# Interface swaps in a minibinder against a clostridial CarD family regulator

Target, a CarD family transcriptional regulator from Clostridia: MFKQGDRISYPMHGAGYIETIEEKCFLNQKKSYYVLKFLEGNIRVNVPVEGAEKAGLRRIISRDEYNRVMETFKDFSDVDESSNWNRRNRENLEKMKSGNVFELAAVIKSLLKRETSKNLSSSDKKMLGTSMQILVSELALASNKKDEEVKKIITQML

Starting minibinder, 74 residues: MKYKIFIEVEKEKKDDNKFYTFYIVIVKVDDDGDDDIERFIDAEASDDEEARKILKWIYDEILFLKDKFKEEEQ

Here is the predicted structure of the unmutated complex.
């Protein structure tokens, strides 16, 4: 159960917070909704309180988890470069959808390493941009740093 | 299982700027035809670039729903 002001993560879109909890009548159904506000843009997402966790809503990671994620960026030797593009693309998309910050970091590491030796496709560039935005938004909030600062730290670890 | 997505977009000119409002409703429809609201989104954009970001948001939601649809067909 979440409450107003809780800092949260939402799959594929990154970090935000619960702006309010409102009862709304919509399509003749009276339900309670979490009103989510994201750090970027003027977008409010209204998610029914019932089933919010099944939809992937969770609290942001702890400072300890932040540190563990950042440690994974110190070593790129675990990146598998041998898979074909279709398999890599499918696996990376699944990792992004999981909402798991360590899996998202793995996507970013894979694409960053590939970028050092090759031109990324337009699809790969989009995936890198999106995954970086998602992870950085949560890491920044968890560490009380600016997005740009976190992104700089990650890119300097190459 | 099916999803219905309703999108209402309004575009206005305010003080020589374009202004967009988006209202997106995602409804889950079971095999018996019962509708249940999965979520809904209200968003505003003050220019074309912000509107494009909202459209990207919708695209990402469709991709997410596609995977949930495949899982539930197993």
């Amino acid at each position: 159960m979440f409450k107003q002001g809780d800092r949260i993560s939402y799959p594929m879109h990154g970090a935000g917070y619960i702006e309010t909890i409102e009862e709304k009548c919509f399509l003749n159904q009276k339900k309670s909704y979490y009103v989510l506000k994201f750090l970027e843009g003027n977008i409010r997402v209204n998610v029914p309180v019932e089933g919010a966790e099944k939809a992937g809503l969770r609290r942001i990671i702890s400072r300890d988890e932040y540190n563990r994620v950042m440690e994974t960026f110190k070593d790129f030797s675990d990146v598998d470069e041998s898979s074909n593009w279709n398999r890599r693309n499918r696996e990376n998309l699944e990792k992004m959808k999981s909402g798991n910050v360590f899996e998202l970091a793995a996507v970013i590491k894979s694409l960053l390493k590939r970028e050092t030796s090759k031109n990324l496709s337009s699809s790969d560039k989009k995936m890198l941009g999106t995954s970086m935005q998602i992870l950085v938004s949560e890491l920044a909030l968890a560490s009380n740093k600016k997005d740009e600062e976190v992104k700089k730290i990650i890119t300097q670890m190459l | 299982m099916k999803y219905k997505i309703f999108i209402e977009v309004e575009k206005e000119k305010k003080d020589d700027n374009k202004f967009y409002t988006f209202y997106i409703v995602i409804v889950k429809v079971d095999d018996d035809g019962d509708d249940d609201i999965e979520r809904f989104i209200d968003a505003e954009a003050s220019d074309d670039e912000e509107a494009r970001k909202i459209l990207k948001w919708i695209y990402d939601e469709i991709l997410f729903l596609k995977d949930k649809f495949k899982e539930e067909e197993q």

The binder's third strand pairs with the target's N42–N46 segment through backbone hydrogen bonds. Side chains from its second and third strands gather around target F26, while its helix lies across target P11, H13, I43 and V45 and reaches target K97.

All structures and binding outcomes here are computed, and none has been measured. Each variant is built on the current lead, meaning the best design so far, and compared with it. Residues belong to the binder unless marked as the target's.

## 1. D60E and E61Q

D60E with E61Q is predicted to leave the binder about as potent as the starting design, which remains the lead. Both positions are on the helix. Q61 keeps the hydrogen bond to target H13, suggesting that this bond needs no negative charge. Position 60 goes from grazing target M12 and H13 to grazing target K126 and T130, and R39 loses its hydrogen bond to target Y10.

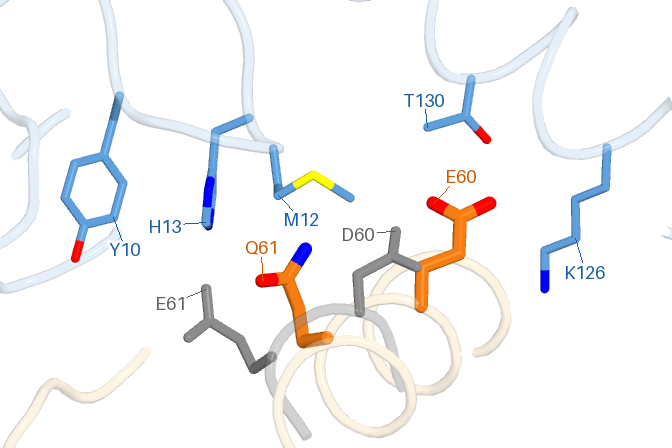
E61Q and D60E, with old side chains in gray, new ones in orange, and target Y10, M12, H13, K126 and T130 in blue. Throughout, dashed lines are the polar contacts of just the one model drawn; a bond that most other predictions lack is treated as absent in the text.

## 2. D67A and K68R

Once D67A and K68R are made, the binder is expected to grip about as tightly as the current lead, so neither is kept. On the helix, D67 rests against target K97, whereas A67 meets target L93. K68 only brushes target K54, and R68 only brushes target K97. The acid at position 67 appears dispensable despite the nearby lysine.

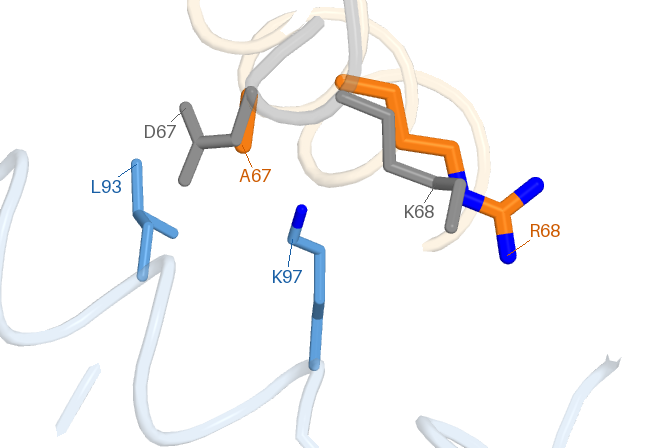
D67A and K68R near target L93 and K97, with the old binder laid onto the new pose.

## 3. D42T and D60T

Assuming the binder acquires D42T and D60T, the modelled complex is more stable, and this variant becomes the current lead. On the third strand, T42 keeps the backbone bond to target R44 but gives up the aspartate's hydrogen bond to target N46. On the helix, T60 loses a faint contact with target M12 and H13. Elsewhere, R39 settles against target V45.

Threonine generally favors strands more than aspartate does and may steady the paired edge, although the effects of the swaps cannot be separated.

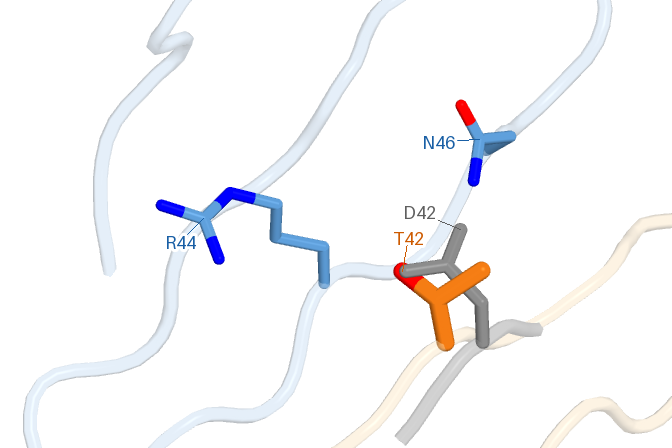
D42T beside target R44 and N46.

## 4. R39Q and E44I

In the predictions, the R39Q and E44I variant looks like a large step backward, and it is discarded. In the current lead, these third-strand residues supply packing against target V45 and a backbone bond to target N42, respectively. The variant cannot be placed reliably on the target, so its contacts offer no explanation.

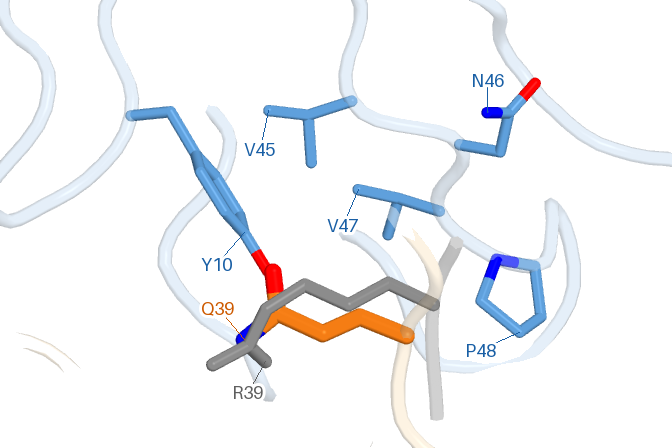
R39Q with target Y10, V45, N46, V47 and P48.

## 5. R39Y and K66L

Introducing R39Y and K66L gives essentially no shift in predicted binding, and the current lead stands. Y39 lies against target V47 where R39 met target V45, and I41 also loses its contact with target V45. Helix position 66 has no persistent target partner as either residue. Arginine thus seems replaceable at position 39, at least by another large side chain.

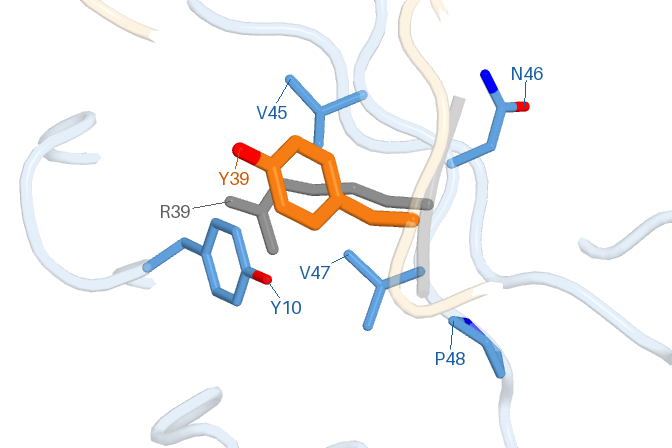
R39Y with target Y10, V45, N46, V47 and P48.

## 6. I37S

I37S is predicted to render the binder less potent than the current lead and is not kept. I37, on the third strand, nestles against target F26 and L27, while serine makes no lasting contact. The binder shifts, losing the D35 backbone bond to target Q29, the D36 salt bridge to target K31 and the R39 contact with target V45. A small polar side chain probably cannot anchor the strand on this hydrophobic patch.

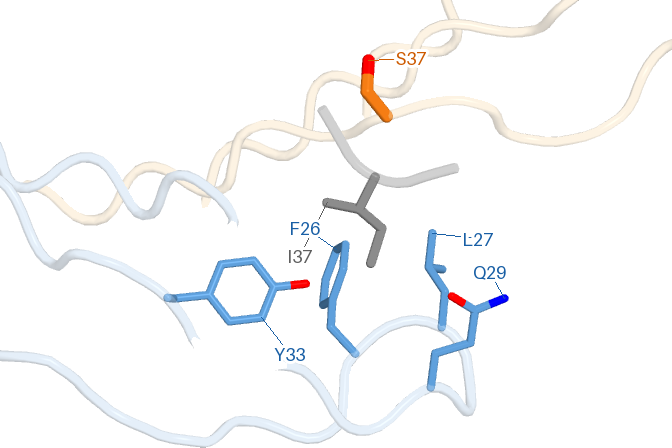
I37S with target F26, L27, Q29 and Y33.

## 7. E38K and Y59D

With E38K and Y59D in place, the computed grip is about as tight as before, and the current lead is unchanged. Strand position 38 skims target P48 as glutamate, and target N46 and P48 as lysine. On the helix, Y59D removes a marginal contact with target K126. W57 and E61 gain contacts with target Y10, while R39 parts from target V45 and F40 from target Y33. The swapped positions are peripheral, which may explain their tolerance of altered charge.

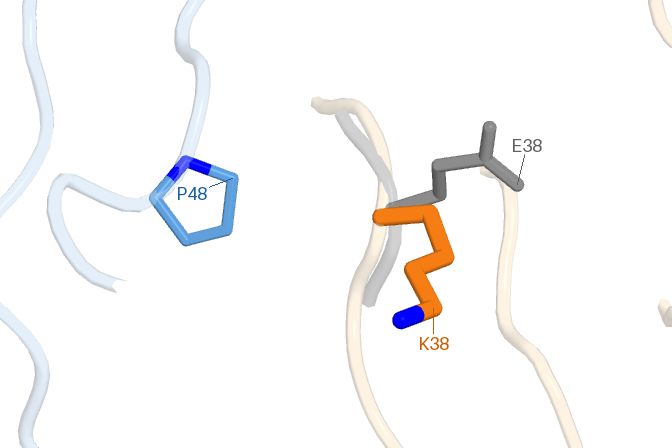
E38K near target P48.

## 8. I37M and F64L

If the binder acquires I37M and F64L, the complex is predicted to be less stable, so the pair is dropped. M37 keeps target F26 but exchanges target L27 for target Y33, and D35 loses its backbone bond to target Q29. On the helix, L64 retains the phenylalanine's contact with target M12 and adds target K97. Both replacements are hydrophobic, so shape may matter at one or both sites.

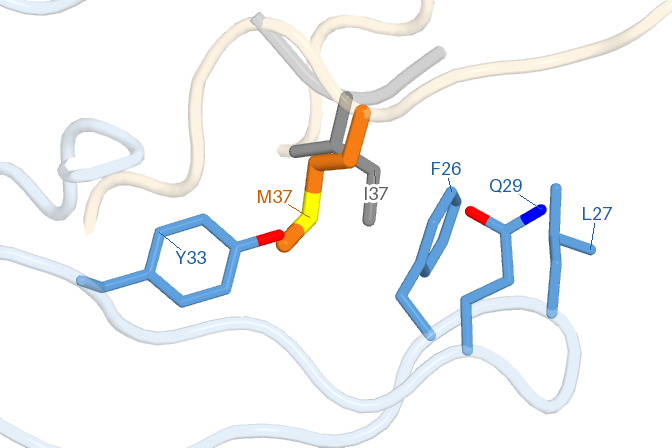
I37M with target F26, L27, Q29 and Y33.

## 9. V25I and F64V

As modelled, the V25I and F64V variant looks like a setback and is not adopted. On the second strand, I25 touches target F26 just as valine does. V64, however, no longer reaches target M12. The shorter helix side chain is the likelier cause, though neither swap is isolated.

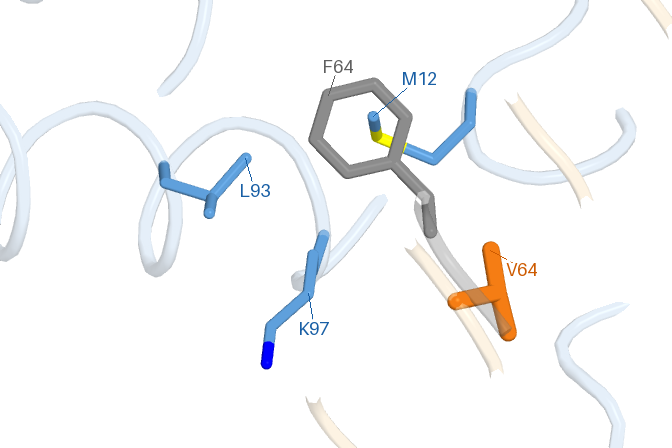
F64V with target M12, L93 and K97.

## 10. E61H

Introducing E61H produces no clear change in computed binding, so the current lead keeps glutamate. E61 hydrogen bonds to target H13 and lies against it, whereas H61 scarcely reaches it. R39 moves against target H13 instead. Either that contact compensates or the original bond contributes little.

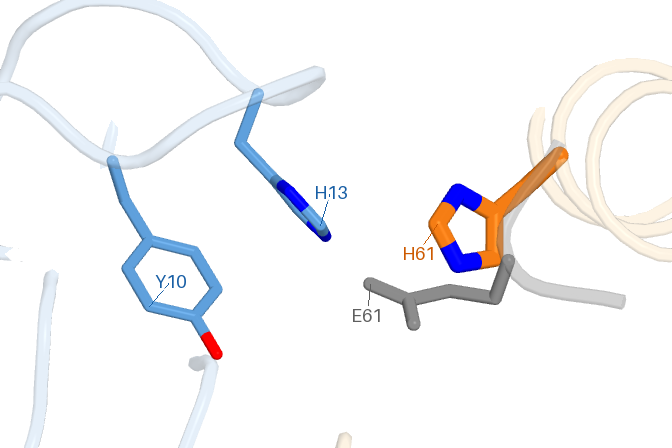
E61H beside target Y10 and H13.

## 11. I37M and A43F

I37M with A43F is expected to make the binder far less potent than the current lead, and both are rejected. Before the swaps, I37 covers target F26 and L27, and A43 sits against target I43. Afterward, no dependable binding arrangement emerges. Phenylalanine may be too bulky for the alanine's place on the paired strand, but I37M could also contribute.

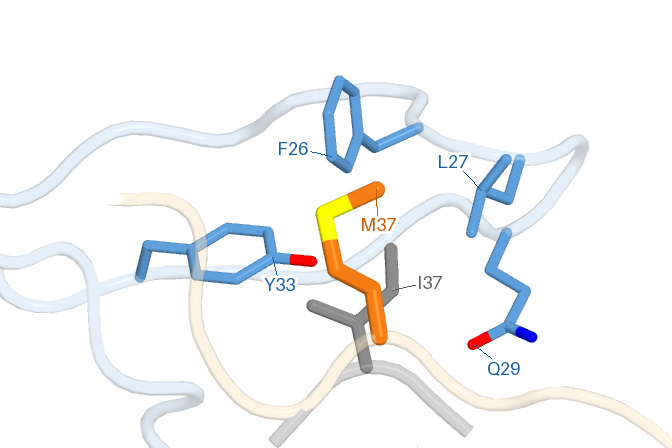
I37M near target F26, L27, Q29 and Y33, with the variant laid onto the earlier design's pose.

## 12. E44L

Once E44L is made, the binder is predicted to hold the target more loosely, so glutamate stays. The strand's backbone bond to target N42 survives, and a potentially repulsive approach of E71 to target E94 disappears. These contacts do not explain the decline, though the position may prefer a polar side chain.

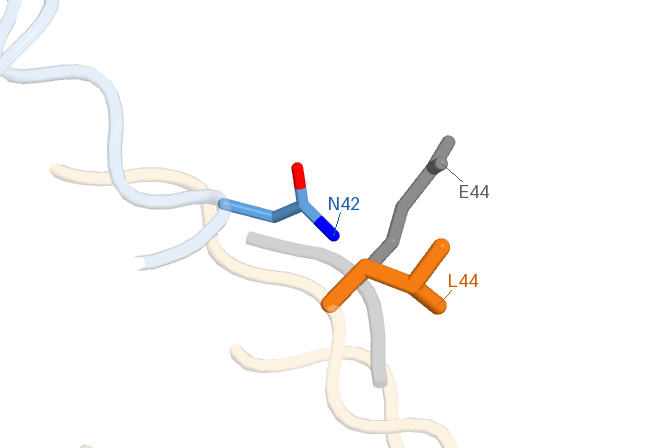
E44L beside target N42.

## 13. V25L

Assuming the binder takes on V25L, the computed complex is more stable, making this variant the current lead. L25 itself loses the valine's steady contact with target F26. Around it, V27 gains target L27, I37 gains target Y33, and E44 adds a hydrogen bond to target N42. Meanwhile R39 leaves target V45, and F40 leaves target K24 and Y33. Any benefit seems indirect, perhaps because the longer side chain changes how the sheet sits on the target.

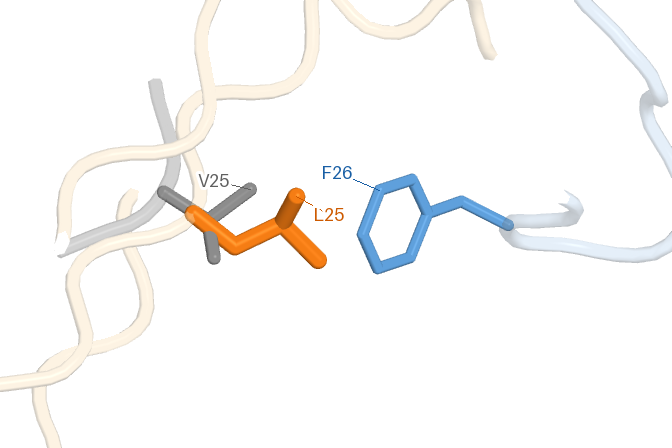
V25L near target F26.

## 14. R39Y and W57Y

The R39Y and W57Y variant looks like a step backward in predicted binding and is set aside. From the helix, W57 spans target Y10, H13, F38, I43 and V45. The smaller Y57 keeps the hydrogen bond to target H13 but packs only against target H13 and I43. Y39 still meets target V47 but lacks the arginine's hydrogen bond to target Y10. The I37 contact with target L27 and the I41 contact with target V45 also lapse.

Because R39Y is tolerated on an earlier lead in variant 5, loss of the broad tryptophan ring is the more plausible cause.

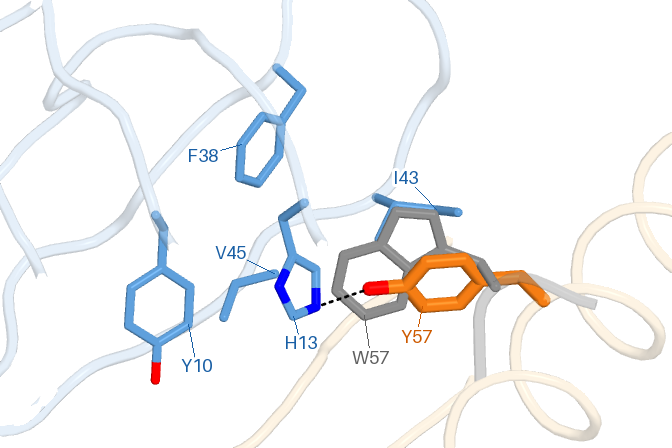
W57Y among target Y10, H13, F38, I43 and V45.

## 15. F40E and F64E

Introducing F40E and F64E brings a steep decline in modelled binding, and the current lead is retained. On the third strand, E40 keeps the backbone pairing with target N46 and forms a salt bridge to target K24, but loses the ring's packing against target F26. E64 stays near target M12 and trades target P11 for target K97. The backbone bonds from D35 to target Q29 and from E44 to target N42 also go. A new salt bridge apparently cannot repay the loss of aromatic packing.

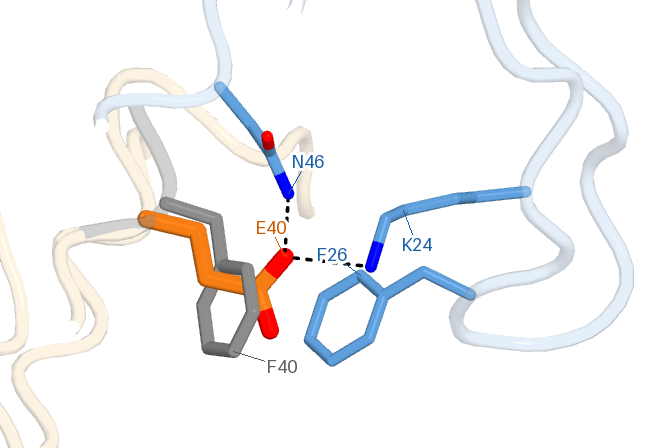
F40E with target K24, F26 and N46.

## 16. D36T and I37V

D36T with I37V is predicted to render the binder more potent, and this variant becomes the current lead. T36 gives up the salt bridge to target K31 and merely grazes it, while V37 preserves the isoleucine's contacts with target F26, L27 and Y33. K68 gains a hydrogen bond to the backbone of target K54, and R39 leaves target V47. Threonine and valine are both β-branched and may suit the third strand, but neither can be credited alone.

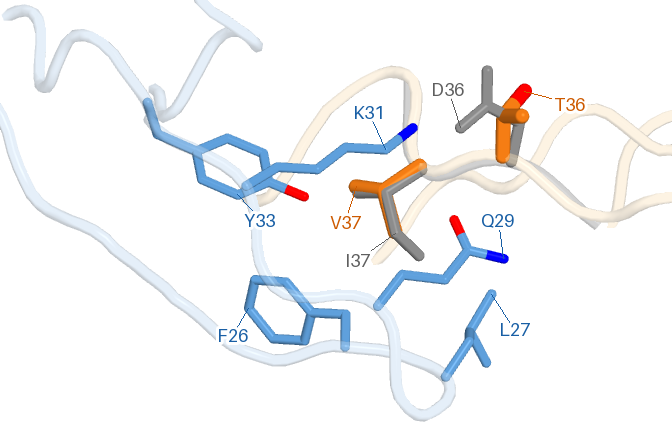
I37V and D36T with target F26, L27, Q29, K31 and Y33.

## 17. F40L and E61I

With F40L and E61I made, the expected grip is far looser, and neither swap is kept. L40 retains the contacts with target F26 and N46, including the backbone bonding, but offers no aromatic face. I61 rests on target H13 and cannot make the glutamate's hydrogen bonds to target Y10 and H13. Nearby, R39 moves its hydrogen bond from target Y10 to target H13, W57 loses its own to target H13, and I54 leaves target I43. The missing ring, the disturbed polar network or both may be responsible.

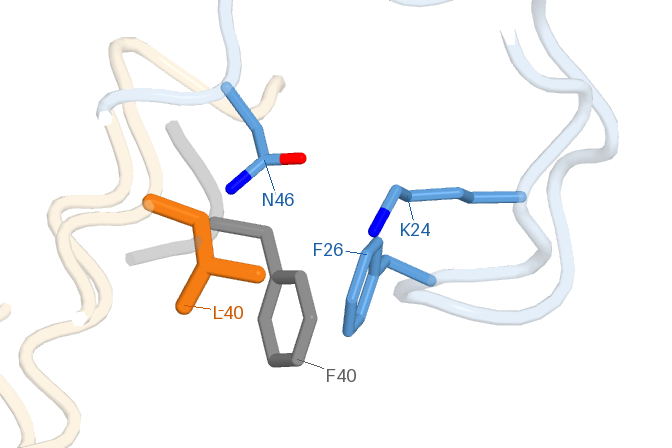
F40L with target K24, F26 and N46.

## 18. T42M and F64V

If the binder acquires T42M and F64V, the predicted complex is much less stable, and the current lead stands. M42 keeps the backbone bond to target R44, while V64 holds target M12 but loses target P11 and K97. The helix makes new contacts, including L63 with target L93, but E61 parts from target Y10 and K68 from target K54. The result fits a preference for phenylalanine at position 64, and losing the strand-favoring threonine may add to the cost.

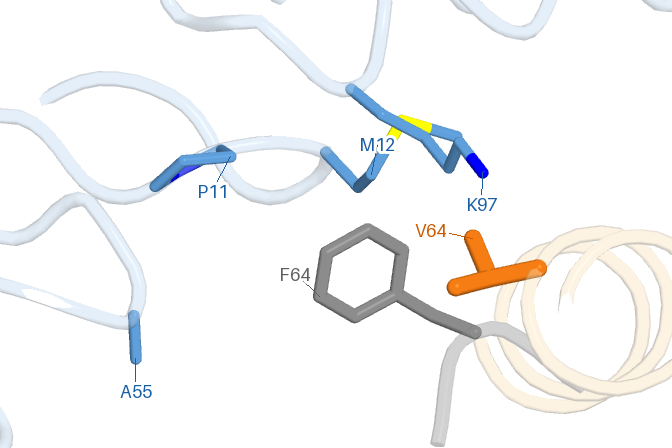
F64V with target P11, M12, A55 and K97.

## What the target wants from a binder

The best design is variant 16, which carries V25L, D36T, I37V, D42T and D60T. It is predicted to bind far better than the starting design, and its interface is modelled with confidence.

Final sequence: MKYKIFIEVEKEKKDDNKFYTFYILIVKVDDDGDDTVERFITAEASDDEEARKILKWIYTEILFLKDKFKEEEQ

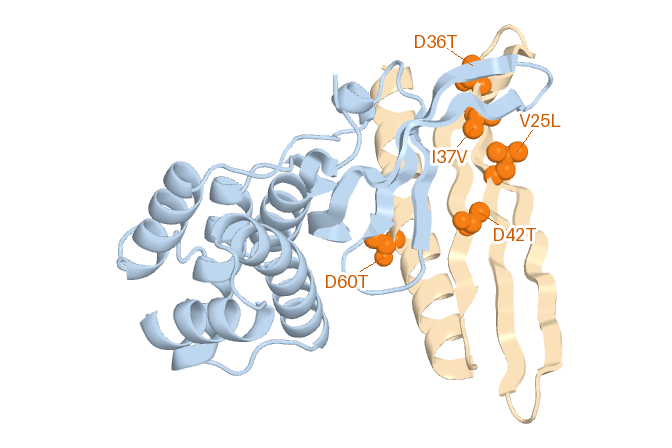
The final complex, with the target in pale blue, the binder in pale orange and side chains that differ from the start as orange spheres.

The predictions favor a strand whose backbone at positions 40, 42 and 44 pairs with target N46, R44 and N42. Threonine suits positions 36 and 42, even at the cost of a salt bridge or hydrogen bond, although each arrives with a second swap. The patch around target F26 and L27 calls for hydrophobic cover, best supplied here by L25, V37 and F40.

On the helix, the favored residues are tryptophan at 57, across target Y10, H13, F38, I43 and V45, and phenylalanine at 64, against target P11 and M12. Position 61 accepts glutamate, glutamine or histidine, all capable of hydrogen bonding. Positions 38, 59 and 66–68 tolerate the swaps tried.

The predictions argue most directly against serine at 37 and leucine at 44. Paired swaps also caution against bulk at 43, a nonpolar residue at 61, and smaller or charged replacements for the aromatic rings at 40, 57 and 64.